Student: The target is a tRNA nucleotidyltransferase from Photobacterium: MTADKVIQIYSLFQQSAITVWIDGGWGIDALLGQQTRNHSDLDIVIQVHDVEKAIHILQEKGYMKQAEANVGDHNFVMIGDTDQIDFHVICFDDDGKGIYGPPDKNVFYPDYAFGHSGEIKGLTVNCISPQYQLESHSGYALRPCDFLDTQRLCEEFQLPVPCWLEPLS

The starting minibinder is: LTKAQKARIRQLEAEYKAEIAALNYEQAKELKVFLKELKRLRKAGSVTEAQGKQKYDDLSAGFVRTGMKKYRAFERKMAAV

A model of the two together, with the target as the first chain:
Amino acid sequence: MTADKVIQIYSLFQQSAITVWIDGGWGIDALLGQQTRNHSDLDIVIQVHDVEKAIHILQEKGYMKQAEANVGDHNFVMIGDTDQIDFHVICFDDDGKGIYGPPDKNVFYPDYAFGHSGEIKGLTVNCISPQYQLESHSGYALRPCDFLDTQRLCEEFQLPVPCWLEPLS
Amino acid sequence: LTKAQKARIRQLEAEYKAEIAALNYEQAKELKVFLKELKRLRKAGSVTEAQGKQKYDDLSAGFVRTGMKKYRAFERKMAAV
């Protein structure tokens, strides 16, 4: 997933009045204002009411929705020739939380996850916030790139360093 | 769910989070040592960028496998509640 492809995809959604937030590794690099490493995929947060239109736009660009093997309608992947796009589908509640998946599971993006922007090759893009990007890394065994991504994020935004990142600080 | 079951779930979640944080802490320690050595080898021309990436992936493979094992153990405990 190249920076030029991220710009193309984001601009197609913007032209179609589809609001998205860049998450994951590209979201962190956008918040930093520079590409720090290669990324194989693009992580996007999208509202449920925009999903069908977003799928159609990407199908016209040669992406195909992967068969739903193990995830509900709230998470799906669009496969391209050399890259992929991971979708996280949310529904905003009255408190500004992005409800992610079944409401009874109480999984959501907090209100402070939204309202941030970053930059990719001069294009301003909506991003998941620095604080929530860091918080979301605490729940699984990390890869080396995740340690470096979160280290850069803590340095740039002066975030409190979590205990599991301290040895690299 | 009963009050006792909810308390057990919270306990299992807290234990799992602590295990993952400890695992990630240990990888961060090894990663720091590895990055210092990799930088030296790259400066000396002894390792290519692709070889460095493979060594990096090899370092993390054991931690990722251990993390998956801990997650599966956690899921089994949760299912027993």

Tutor: Every structure and every effect on binding here is computed rather than measured.

Student: Say the first trial puts N24F into the binder. Is a gain, a loss or no real change predicted?

Tutor: A large predicted loss. In the binder's first helix, N24 hydrogen-bonds to the backbone of target Y140 and L142 and rests against L142, F147 and W164. Phenylalanine cannot make those bonds, which may be why no reliable complex emerges.

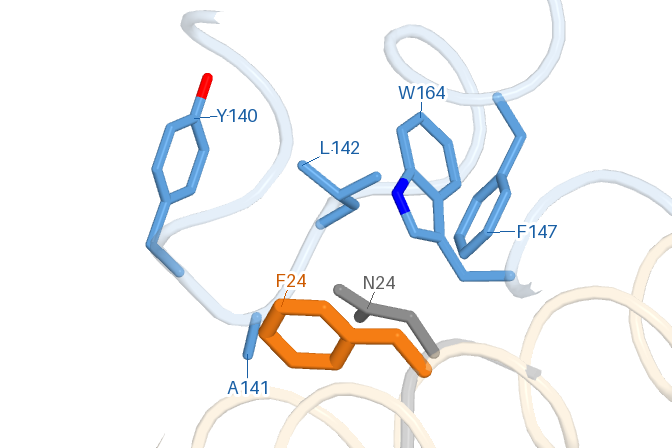
N24F overlaid on the earlier pose near target Y140, L142 and F147, with the old side chain gray, the new orange and the target blue. In every panel, a dashed line is a polar contact in that particular model; only those that persist from model to model count as bonds in the text.

Student: My colleague expects A28Q to bind more poorly than the incumbent, our best design so far. Does it?

Tutor: Yes, far more poorly in the prediction, with no convincing pose. A28 nestles against target F147, P167 and L168, a greasy patch that probably disfavors a polar amide.

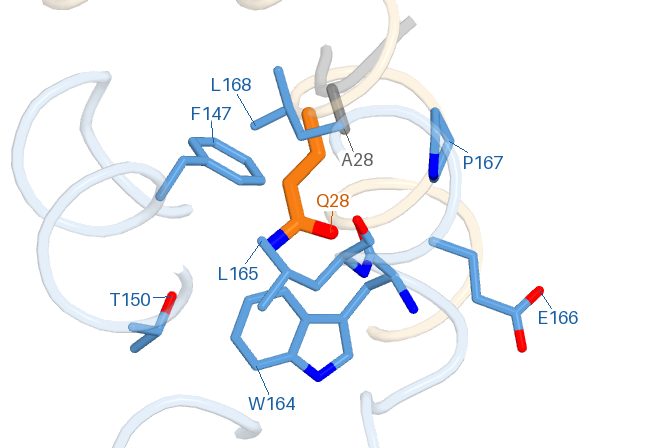
A28Q overlaid on the earlier pose near target F147, P167 and L168.

Student: How does N24F+Q27I+G67M compare?

Tutor: Predicted binding is much weaker, and its placement uncertain. Q27I removes a hydrogen bond to the backbone of target L142, while G67, in the second helix, only grazes target A141. N24F alone is already damaging, so the others cannot be judged.

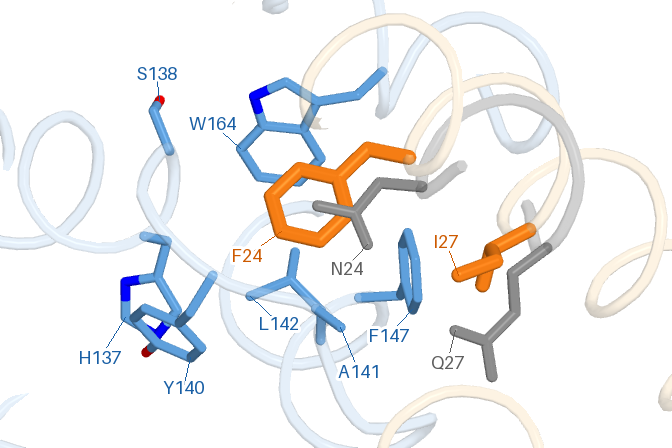
N24F and Q27I overlaid on the earlier pose near target Y140, L142 and F147.

Student: With N24E+Y25D+A28T, gain, loss or no change?

Tutor: A large computed loss, without a dependable pose. Glutamate lacks asparagine's hydrogen-bond donor, aspartate replaces a ring lying against target W164 and P167, and threonine brings a hydroxyl to the greasy patch. Any could contribute.

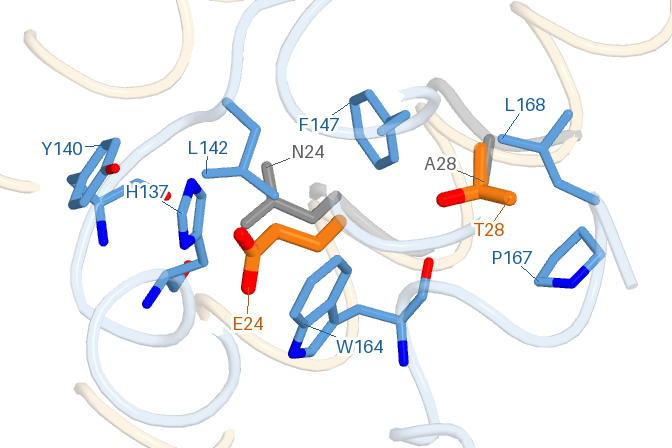
N24E and A28T overlaid on the earlier pose near target Y140, L142, F147 and P167.

Student: Is my colleague right that Q27R weakens binding?

Tutor: Yes, it is predicted to be far weaker. Q27 touches target F147 besides bonding to L142. A long, positive side chain may be unwelcome near target R143, but no trustworthy pose is available to check.

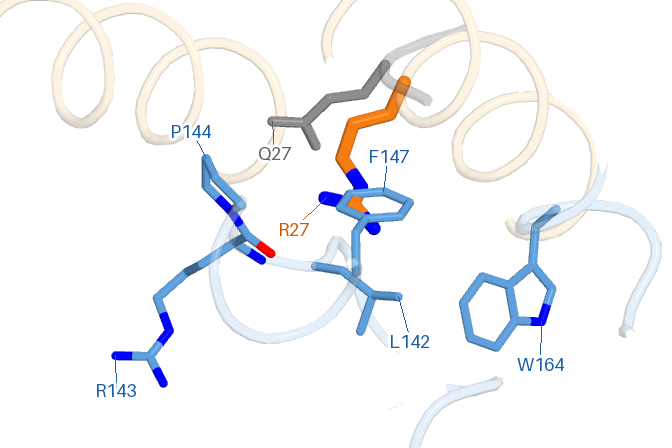
Q27R overlaid on the earlier pose near target L142, R143 and F147.

Student: Describe how A28L binds.

Tutor: About as well as the incumbent in the prediction, so it is not kept. Leucine retains alanine's contacts and reaches target L165, suggesting room for some hydrophobic bulk. Binder I20, Y56 and F63 gain contacts, but N24 and Y25 leave target W164, and Q27 loses its backbone bond.

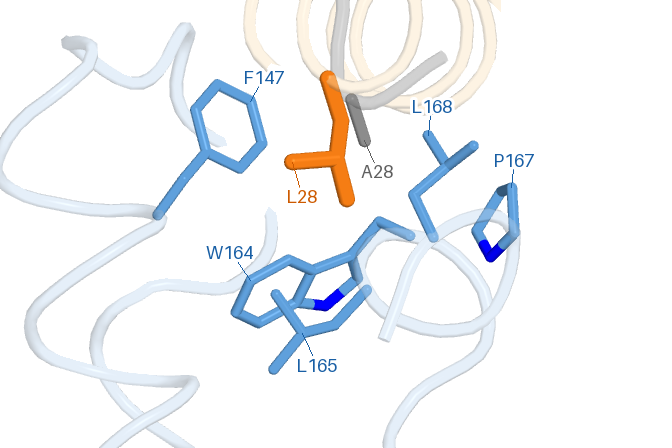
A28L beside target F147, L165, P167 and L168.

Student: Say we engineer in N24Y+Q27I+K32M. What happens?

Tutor: A large predicted loss, with no credible docking. The amides at binder positions 24 and 27 are gone, while K32 only brushes target P167, L168 and S169. I suspect the ring at 24, though nothing isolates it here.

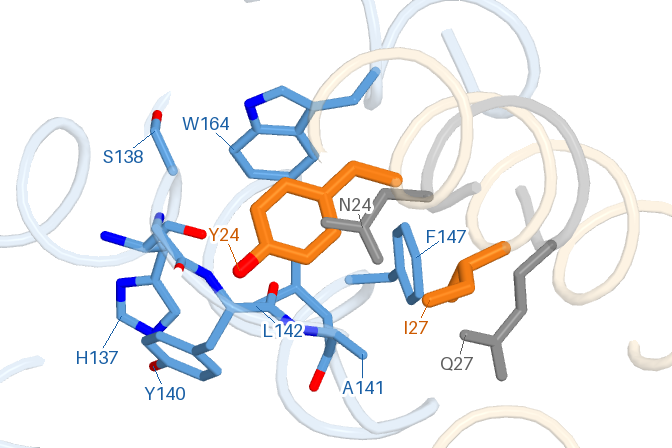
N24Y and Q27I overlaid on the earlier pose near target Y140, L142 and F147.

Student: Does K32S bind more poorly, as my colleague thinks?

Tutor: No, it is predicted to bind far more strongly and becomes the incumbent. Lysine's glancing contact gives way to a serine hydrogen bond with the backbone of target P167. Elsewhere, binder I20 meets target A141, F63 meets P144, and Y56 bonds to the backbone of C145, while N24 leaves W164 and Q27 loses its bond. Those shifts also accompany A28L without benefit, so the short polar side chain itself is the likelier explanation.

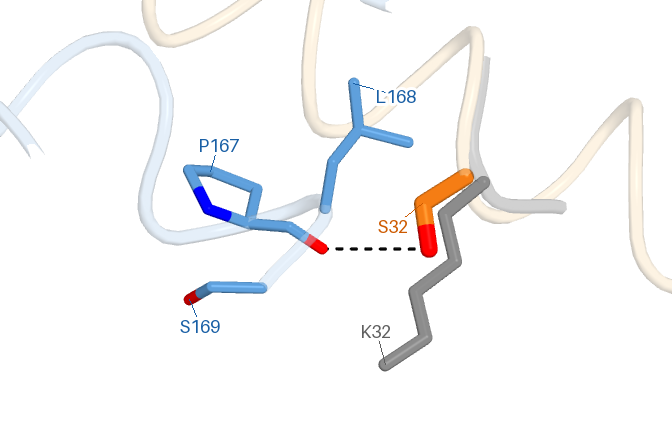
K32S beside target P167, L168 and S169.

Student: How does L35Y compare with that incumbent?

Tutor: Its computed binding is much weaker. L35 only skims target L148 and L168, and tyrosine settles against L168. Some contacts appear, including a bond from binder Y16 to the backbone of target G139, but the recent gains at I20, Y56 and F63 vanish. The larger ring may nudge the binder out of position.

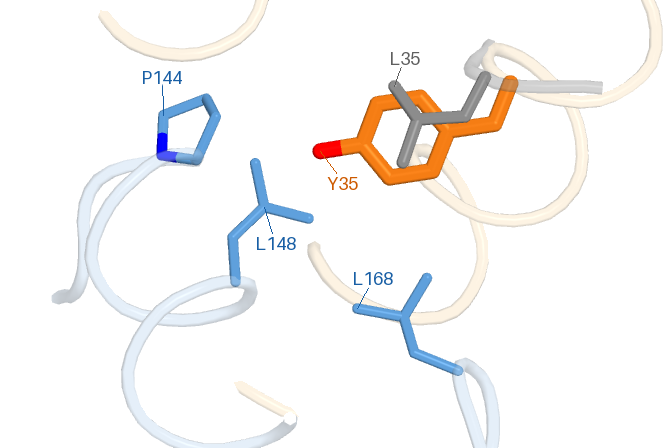
L35Y beside target P144, L148 and L168.

Student: And A28I: gain, loss or neither?

Tutor: A large predicted loss. Isoleucine reaches target L165 as leucine does, but binder Y25 loses target P167, Q27 loses F147 and L31 loses L168. Branching close to the helix backbone may displace these neighbors, although the leucine comparison comes from before K32S.

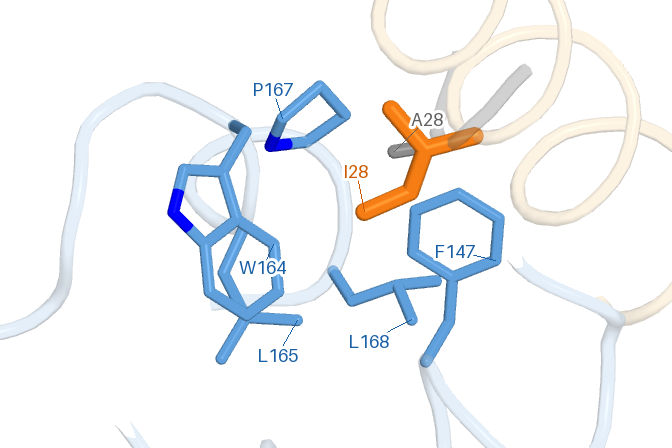
A28I beside target F147, L165, P167 and L168.

Student: My colleague suspects L31A binds less well. Your opinion?

Tutor: The prediction agrees, by a wide margin. L31 lies against target P144, F147 and L168, whereas alanine hardly reaches L168, presumably leaving a hydrophobic gap. Q27 regains its bond, but binder I20, N24 and Y56 each lose contact or bonding.

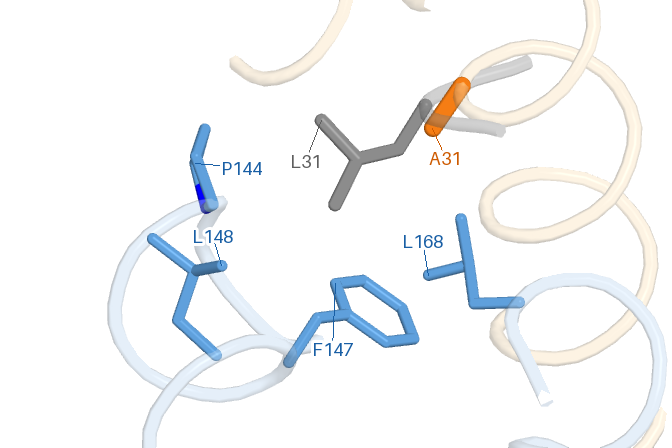
L31A beside target P144, F147, L148 and L168.

Student: Describe binding for Y25R+Q27H+S32K.

Tutor: It is modelled as much weaker, with a shifted pose. R25 gives up target W164 for a salt bridge with E166 and a bond to the backbone of C163, and H27 bonds to the backbone of L142. However, K32 forfeits the P167 bond, and binder F63 leaves target P144 and F147. Undoing K32S is a plausible cause, though the swaps come together.

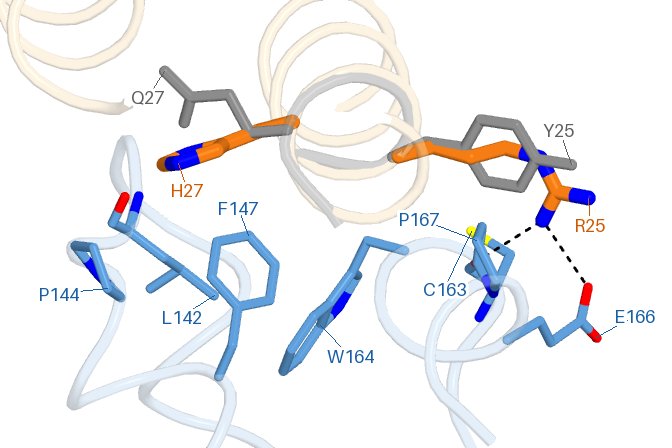
Y25R and Q27H beside target L142, F147, C163 and E166.

Student: Say we make R76E. Gain, loss or no change?

Tutor: A large computed loss. Neither residue at this second-helix position touches the target steadily. Binder F63 loses target F147 and V64 loses R143, while N24 regains W164, but the contacts do not explain how such a remote swap acts.

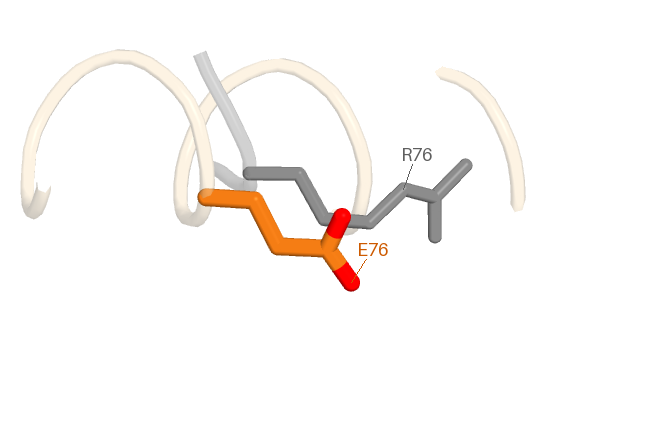
R76E with the old binder overlaid on the new pose, and no target residue near enough to draw.

Student: Is I20M+Q27H+S60D a poorer binder, as my colleague believes?

Tutor: No, it is predicted to bind more strongly, and all these swaps enter the incumbent. Flexible M20 extends isoleucine's contact with target Y140 and A141 to G139. H27 stays against F147. D60 keeps serine's contact with P144 and pairs its negative charge with target R143. Binder N24 also recovers W164. The extra packing and salt bridge both look useful, but neither is tested alone.

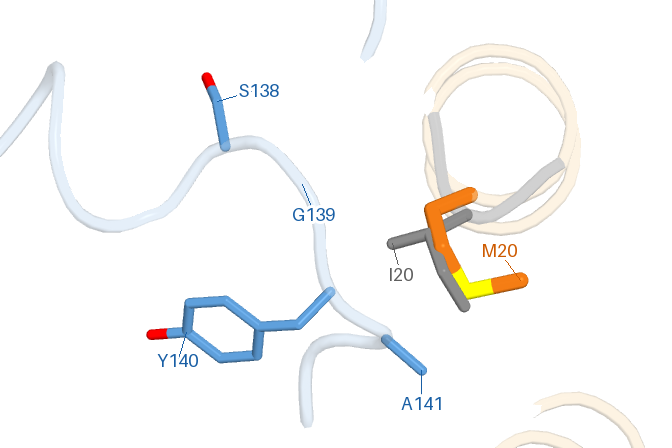
I20M beside target G139, Y140 and A141.

Student: How does Y25R+Y56W+D60E compare?

Tutor: Its predicted binding is about the same, so the incumbent stays. R25 again trades target W164 for C163 and E166. W56 exchanges tyrosine's backbone bond for broader packing over target P144, C145 and L148. E60 still touches P144 but loses the R143 salt bridge. Binder L59 gains a contact, L31 and V64 lose some, and S32 loses its bond. Gains and losses may cancel.

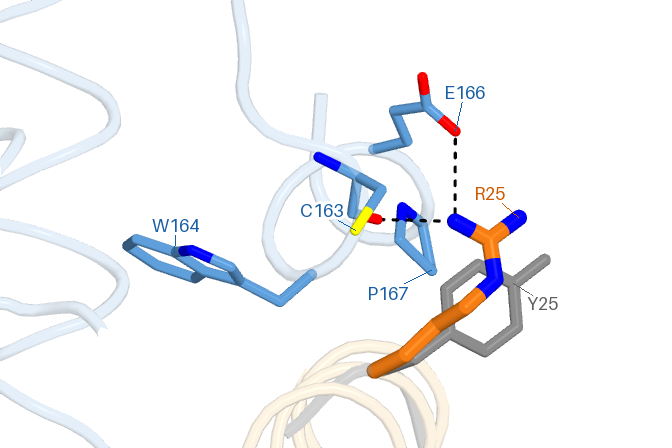
Y25R beside target C163, W164, E166 and P167.

Student: Which design is best overall?

Tutor: The one carrying I20M+Q27H+K32S+S60D, which has a confidently modelled interface and is predicted to bind far better than the start: LTKAQKARIRQLEAEYKAEMAALNYEHAKELSVFLKELKRLRKAGSVTEAQGKQKYDDLDAGFVRTGMKKYRAFERKMAAV

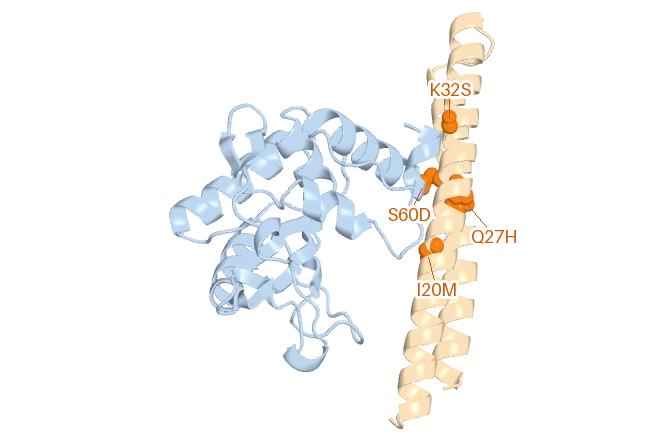
The final complex, with the target pale blue, the binder pale orange and side chains differing from the start as orange spheres.

Student: What does this target want from a binder?

Tutor: The predictions favor hydrophobic cover over target P144, F147, P167 and L168, with polar groups placed against exposed backbone. On the binder's first helix, they favor asparagine at 24 for bonding to target Y140 and L142, alanine at 28 (leucine is tolerated in the starting design), leucine at 31, and serine at 32 beside P167. Methionine at 20, histidine at 27 and aspartate at 60 are favored as a set.

On the second helix, an aromatic residue at 56 and F63 cover target P144, while D60 and V64 meet R143. Positions 25, 56 and 60 show some latitude when changed together, and no single bond to serine 32 or aspartate 60 appears indispensable.

The predictions argue against a ring at 24, arginine at 27, glutamine or isoleucine at 28, alanine at 31, lysine at 32, tyrosine at 35 and glutamate at 76. Added contacts do not guarantee better predicted binding, so check what the neighboring residues lose.